Interviewer: What is the target?

Designer: A bacterial toxin of the RelE/ParE family, from a type II toxin-antitoxin system in Pseudomonadota, possibly just one domain of it.

Interviewer: And the site?

Designer: A strand near the N-terminus and the neighbouring helices, with hydrophobic side chains set among charged ones. Every structure and binding outcome we discuss is a computed prediction, not a measurement.

Interviewer: The target sequence is MPHQVKFTPRAERHLRDLQHYIAAEAGPQTAGRYIERVIDYCLRLETFPLRGTQRDDLRAGLRVLGFERRVAIAFSVEDAVVVVHGIFYGGQDFERLWRDKS

The starting nanobody, numbered sequentially along its chain, is DVQLVESGGGLVQPGGSLRLSCAASESIDSGRAMAWYRQGPGEQRELVAVILGSSFRNYADSVKGRFTISRDNAKNMVYLLMSNLRPEDTAVYYCNRGRDGPWGQGTQVTVSS

What does the CDR2 edit N58V do?

Designer: Binder N58 hydrogen-bonds to target Q19 and the G32 backbone, and rests against I35. With valine, computed binding goes down sharply, and no reliable pose emerges. Valine's side chain cannot hydrogen-bond, which probably explains the loss.

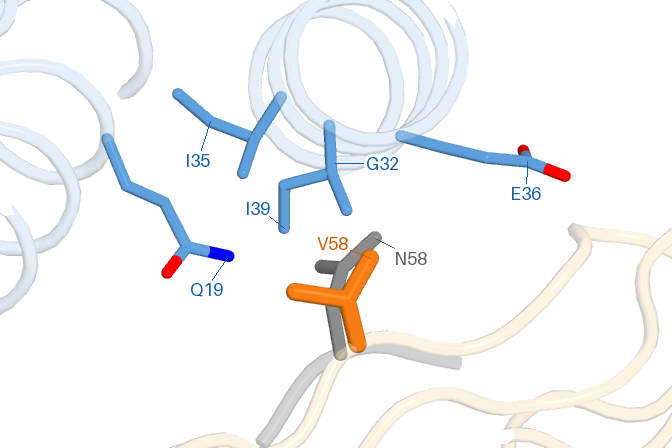
N58V near target Q19, G32 and I35, with the old side chain gray, the new one orange and target residues blue. Only one of the repeated predictions is pictured each time, with dashes for its possible hydrogen bonds; the description keeps to bonds found in a majority of the models.

Interviewer: What about R97S+D100L, in CDR3?

Designer: R97 hydrogen-bonds to target Q4. D100 bonds to T47 and, through a backbone contact, to E46, whose negative charge it shares. The variant is predicted to bind better and becomes the running best. S97 has no stable contact, while L100 keeps the backbone bond and lies against E46 and T47. Relieving charge repulsion may help, but neither edit is isolated.

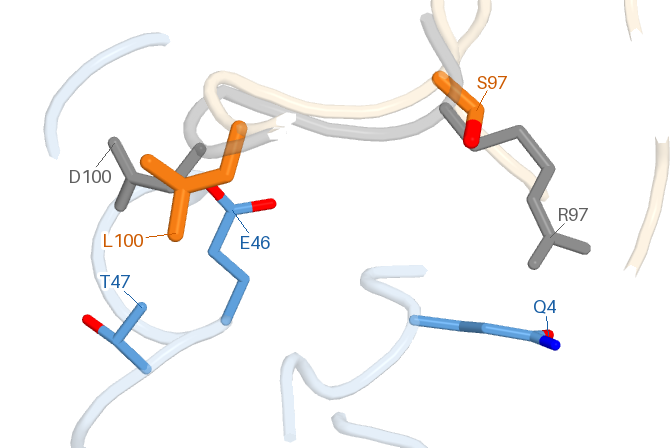
R97S+D100L with target Q4, E46 and T47.

Interviewer: And G53K, in CDR2?

Designer: G53 only grazes target E12. Lysine is predicted to be very harmful, leaving no trustworthy pose. Despite the opposite charge nearby, the loop may need glycine's small size or backbone flexibility.

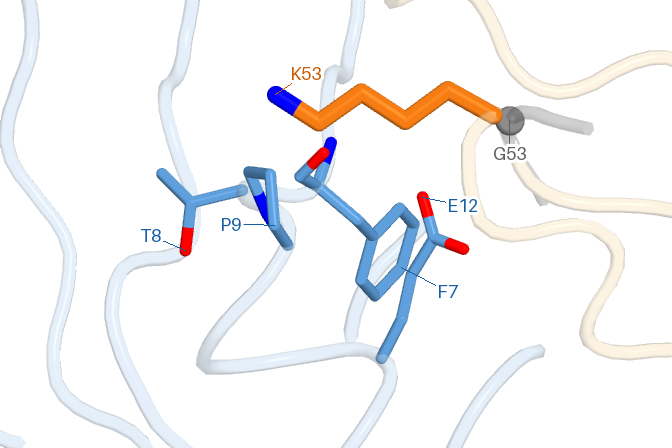
G53K overlaid on the earlier pose, near target F7, T8, P9 and E12.

Interviewer: How does L52Q+R57M fare?

Designer: In CDR2, L52 sits against target F7, E12 and I39, while R57 brushes Q19. The pair is predicted to bind far more weakly, with no dependable pose. I suspect the polar glutamine suits F7 and I39 poorly, though R57M may contribute.

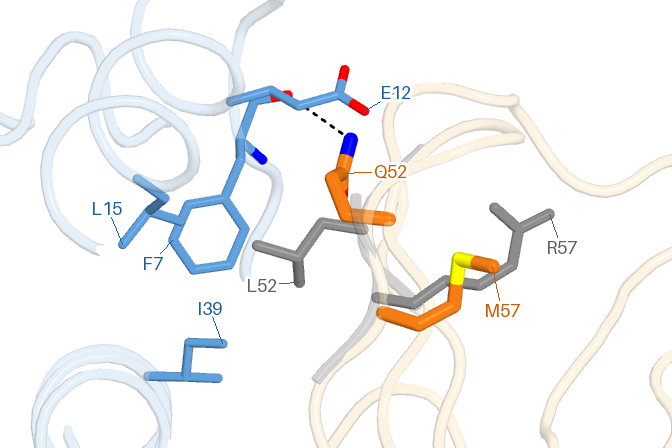
L52Q+R57M with target F7, E12, L15 and I39.

Interviewer: What happens with G53D+N58R?

Designer: G53 skims target E12, and N58 bonds to Q19 and G32. Computed binding goes down. D53 hardly reaches E12. R58 keeps the Q19 bond and touches I35 and I39, but loses the G32 bond. That loss could be responsible, as could replacing the glycine.

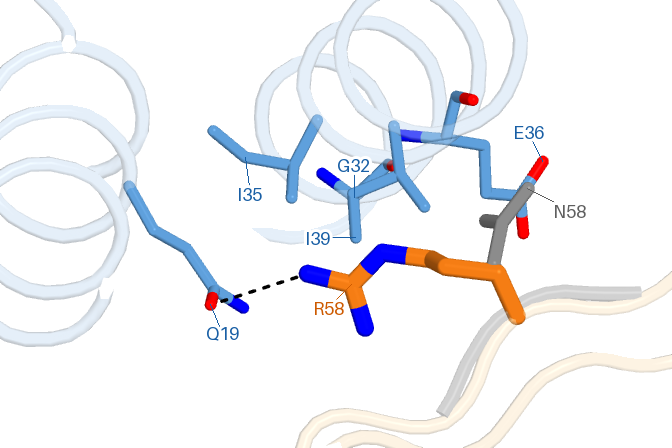
N58R with the old binder overlaid on the new pose, near target Q19, G32 and I35.

Interviewer: And G31R, in CDR1?

Designer: G31 makes a backbone-to-backbone hydrogen bond with target F7. Arginine is predicted to be helpful, so this is the new running best. The bond survives, and R31 lies along K6 and F7. The added packing apparently outweighs having a positive charge near K6.

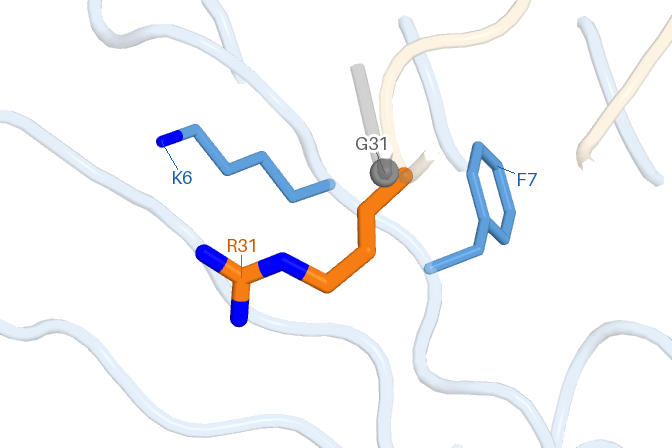
G31R with target K6 and F7.

Interviewer: What about A33L, in the same loop?

Designer: A33 now scarcely touches target F7. The variant is predicted to bind more tightly and becomes the running best. Leucine reaches both F7 and I39, probably filling hydrophobic space that alanine leaves open. In CDR2, S54 and S55 also gain backbone hydrogen bonds with target E12.

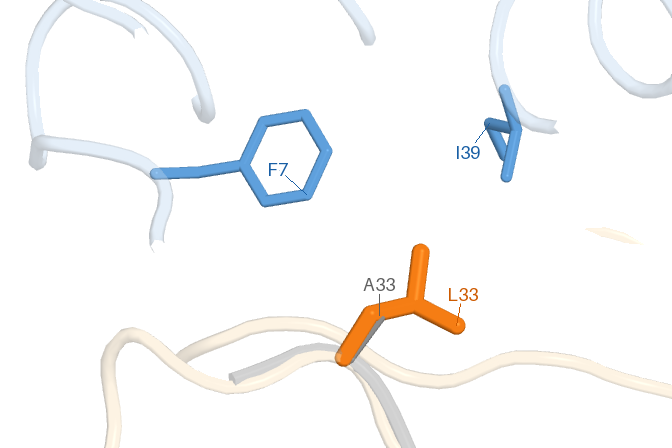
A33L with target F7 and I39.

Interviewer: And S55P+S97A?

Designer: S55 hydrogen-bonds to target E12 and leans on R16, while S97 grazes E46. Computed binding stays about level, so neither edit is kept. Proline gives up those interactions and A97 has no lasting contact, but binder S54 and F56 form new bonds to E12, perhaps compensating.

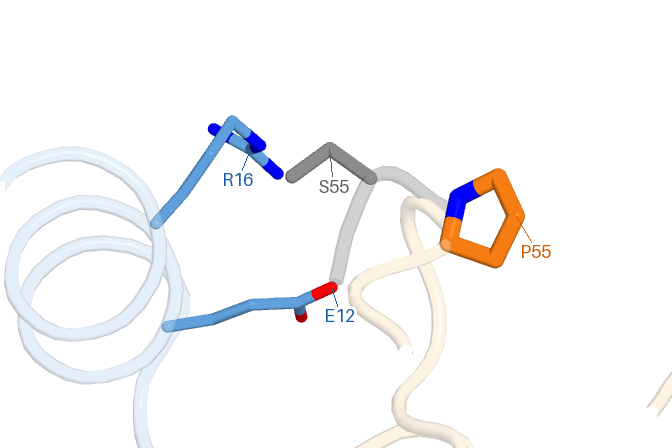
S55P with target E12 and R16.

Interviewer: What does R99K do in CDR3?

Designer: R99 forms a salt bridge with target D40, touches L43 and R44, and has a backbone bond with E46. Lysine is predicted to be harmless, without improving on the running best. It stops packing against R44 but keeps the rest, suggesting that either long, positive side chain serves.

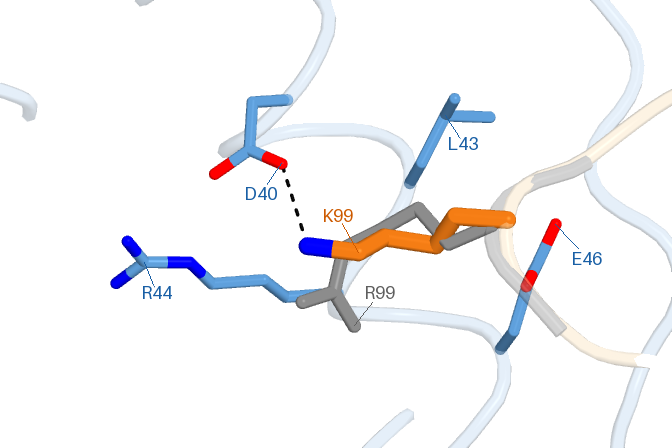
R99K with target D40, L43, R44 and E46.

Interviewer: And S54D?

Designer: S54 has a backbone hydrogen bond with target E12. Computed binding hardly moves, and serine stays. Aspartate keeps that bond, which presumably depends little on the side chain.

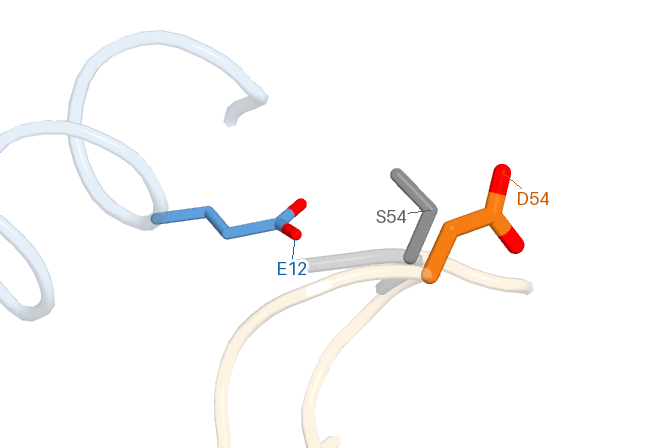
S54D with target E12.

Interviewer: How about S55Q+F56K?

Designer: S55 contacts target E12 and R16, and F56 nestles among L15, R16, Q19, I35 and I39. This variant is predicted to bind much worse and has no convincing pose. Putting a charge in that largely hydrophobic patch is the likelier cause, since position 55 accepts proline in another variant, but the edits aren't separated.

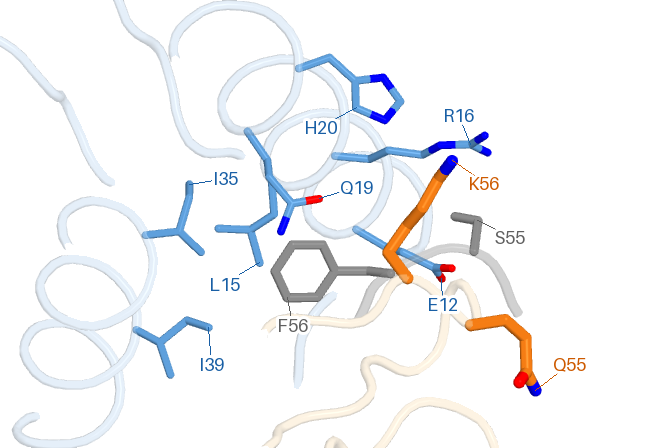
S55Q+F56K overlaid on the earlier pose, near target E12, L15, R16, I35 and I39.

Interviewer: And S97A alone?

Designer: S97 only brushes target E46. The edit is predicted to be neutral and isn't kept. Alanine is just as marginal a contact, so the hydroxyl seems to add little.

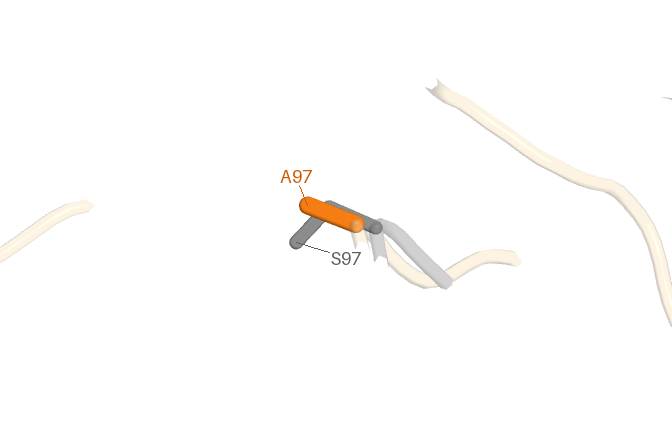
S97A, with no target residue close enough to draw.

Interviewer: What about L33S+N58I?

Designer: L33 rests on target F7 and I39, while N58 bonds to Q19 and G32. Computed binding goes down steeply. S33 hardly reaches F7, I58 touches I35 and E36 without hydrogen bonds, and binder S54 and S55 lose their bonds to E12. Both edits plausibly cost something.

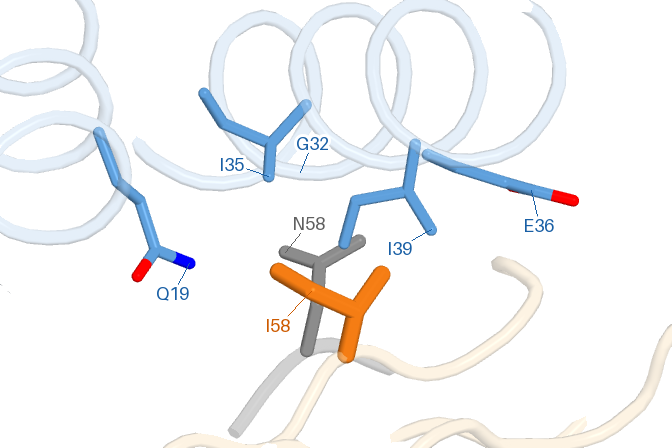
N58I with target Q19, G32, I35, E36 and I39.

Interviewer: And L33Y+Y59Q?

Designer: L33 covers target F7 and I39, and Y59, in CDR2, skims G32. Together the edits are predicted to be very harmful. Y33 trades F7 for L43 while keeping I39, and Q59 makes no consistent contact. Tyrosine may be too bulky here, though Y59Q could share the blame.

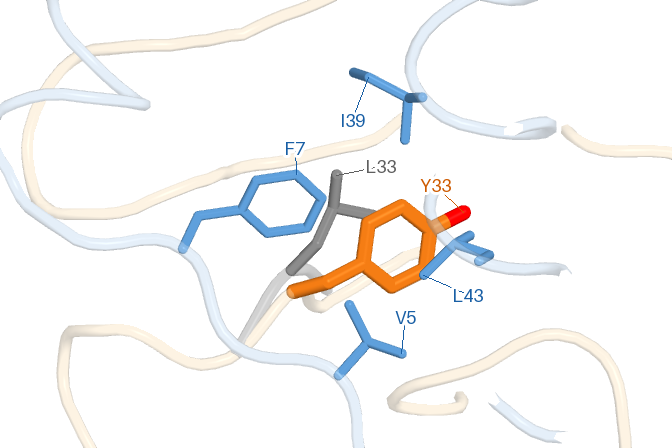
L33Y with target V5, F7, I39 and L43.

Interviewer: What does G98Q do in CDR3?

Designer: G98 has only glancing contact with target L43 and E46. Computed binding is essentially unchanged, so glycine stays. Glutamine hydrogen-bonds to E46 and the H3 backbone, so the contacts don't explain the lack of gain.

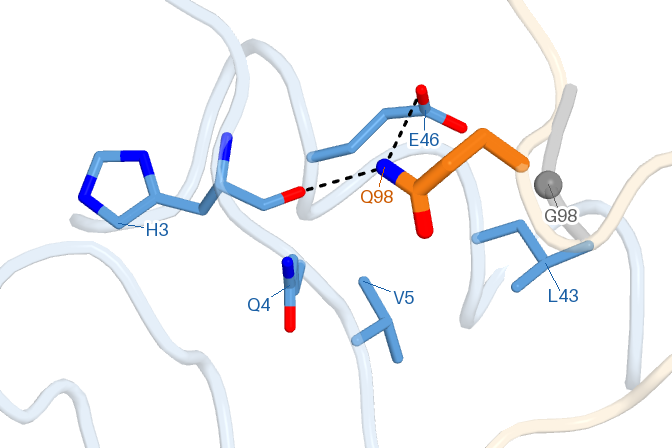
G98Q with target H3, Q4, V5, L43 and E46.

Interviewer: And R31I?

Designer: R31 lies along target K6 and F7, with a backbone bond to F7. With isoleucine, the nanobody is predicted to bind far more weakly. I31 has no stable contact, and binder D29 loses its salt bridge with K6. Since glycine and arginine both allow the backbone pairing, isoleucine's branching near the backbone may disrupt it.

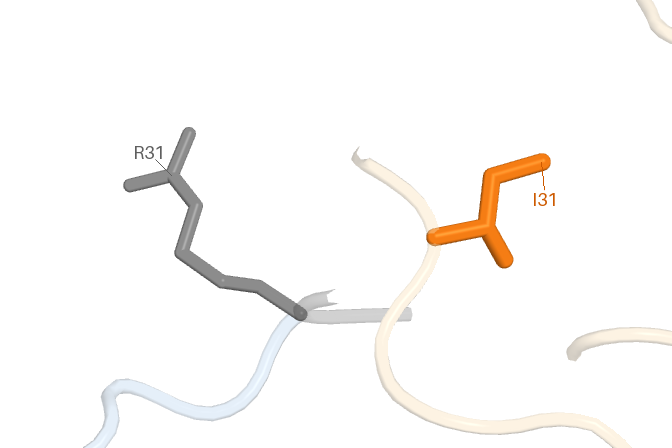
R31I with the old binder overlaid on the new pose and no target residue close enough to draw.

Interviewer: What about V50I, in CDR2?

Designer: V50 just brushes target I39. Isoleucine is predicted to be harmless but no better, and isn't kept. It packs against I39, perhaps adding little because binder L33 and F56 already do.

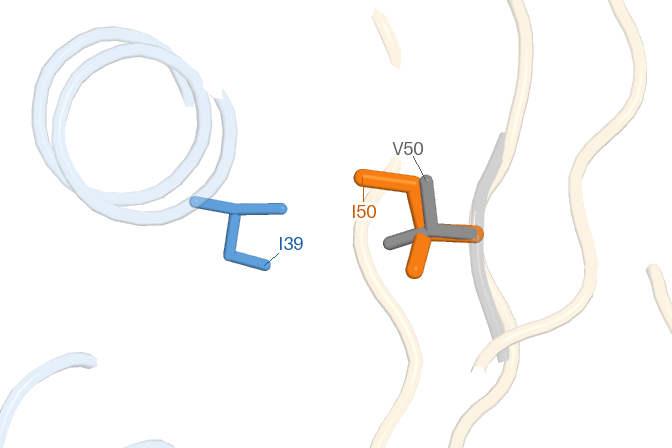
V50I with target I39.

Interviewer: Which design is best overall?

Designer: The one carrying G31R+A33L+R97S+D100L, which is predicted to bind far better than the start, with a confidently modelled interface. Its sequence is DVQLVESGGGLVQPGGSLRLSCAASESIDSRRLMAWYRQGPGEQRELVAVILGSSFRNYADSVKGRFTISRDNAKNMVYLLMSNLRPEDTAVYYCNSGRLGPWGQGTQVTVSS

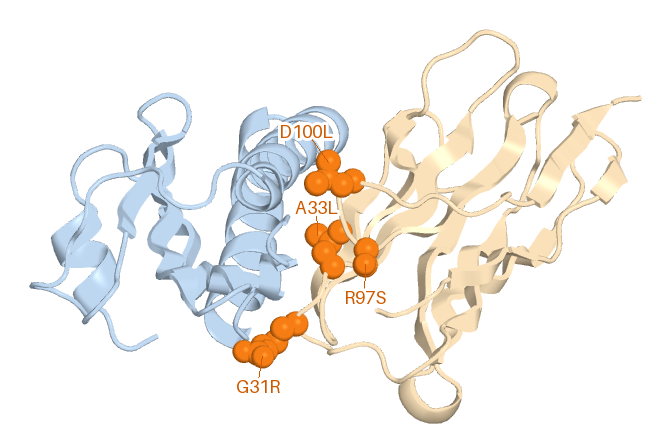
The final complex, with the target pale blue, the binder pale orange and side chains that differ from the start as orange spheres.

Interviewer: So what does this target want from a binder?

Designer: The predictions favor hydrophobic cover for target F7, L15, I35 and I39, supplied by binder L33, L52 and F56. They favor arginine at binder position 31, pairing with the F7 backbone, and asparagine at 58, bonding to Q19 and G32. Arginine or lysine serves at 99, opposite D40, and leucine at 100 is favored together with serine at 97. Salt bridges from binder D29 to target K6 and binder D61 to target R33 persist, though no variant edits them.

The predictions argue against isoleucine at 31, lysine at 53 and hydrophobic replacements at 58. Less certainly, because the edits come in pairs, they disfavor polar or charged residues at 52 and 56, and serine or tyrosine at 33. The edits at 50, 54 and 98 bring no computed gain, even when they add contacts.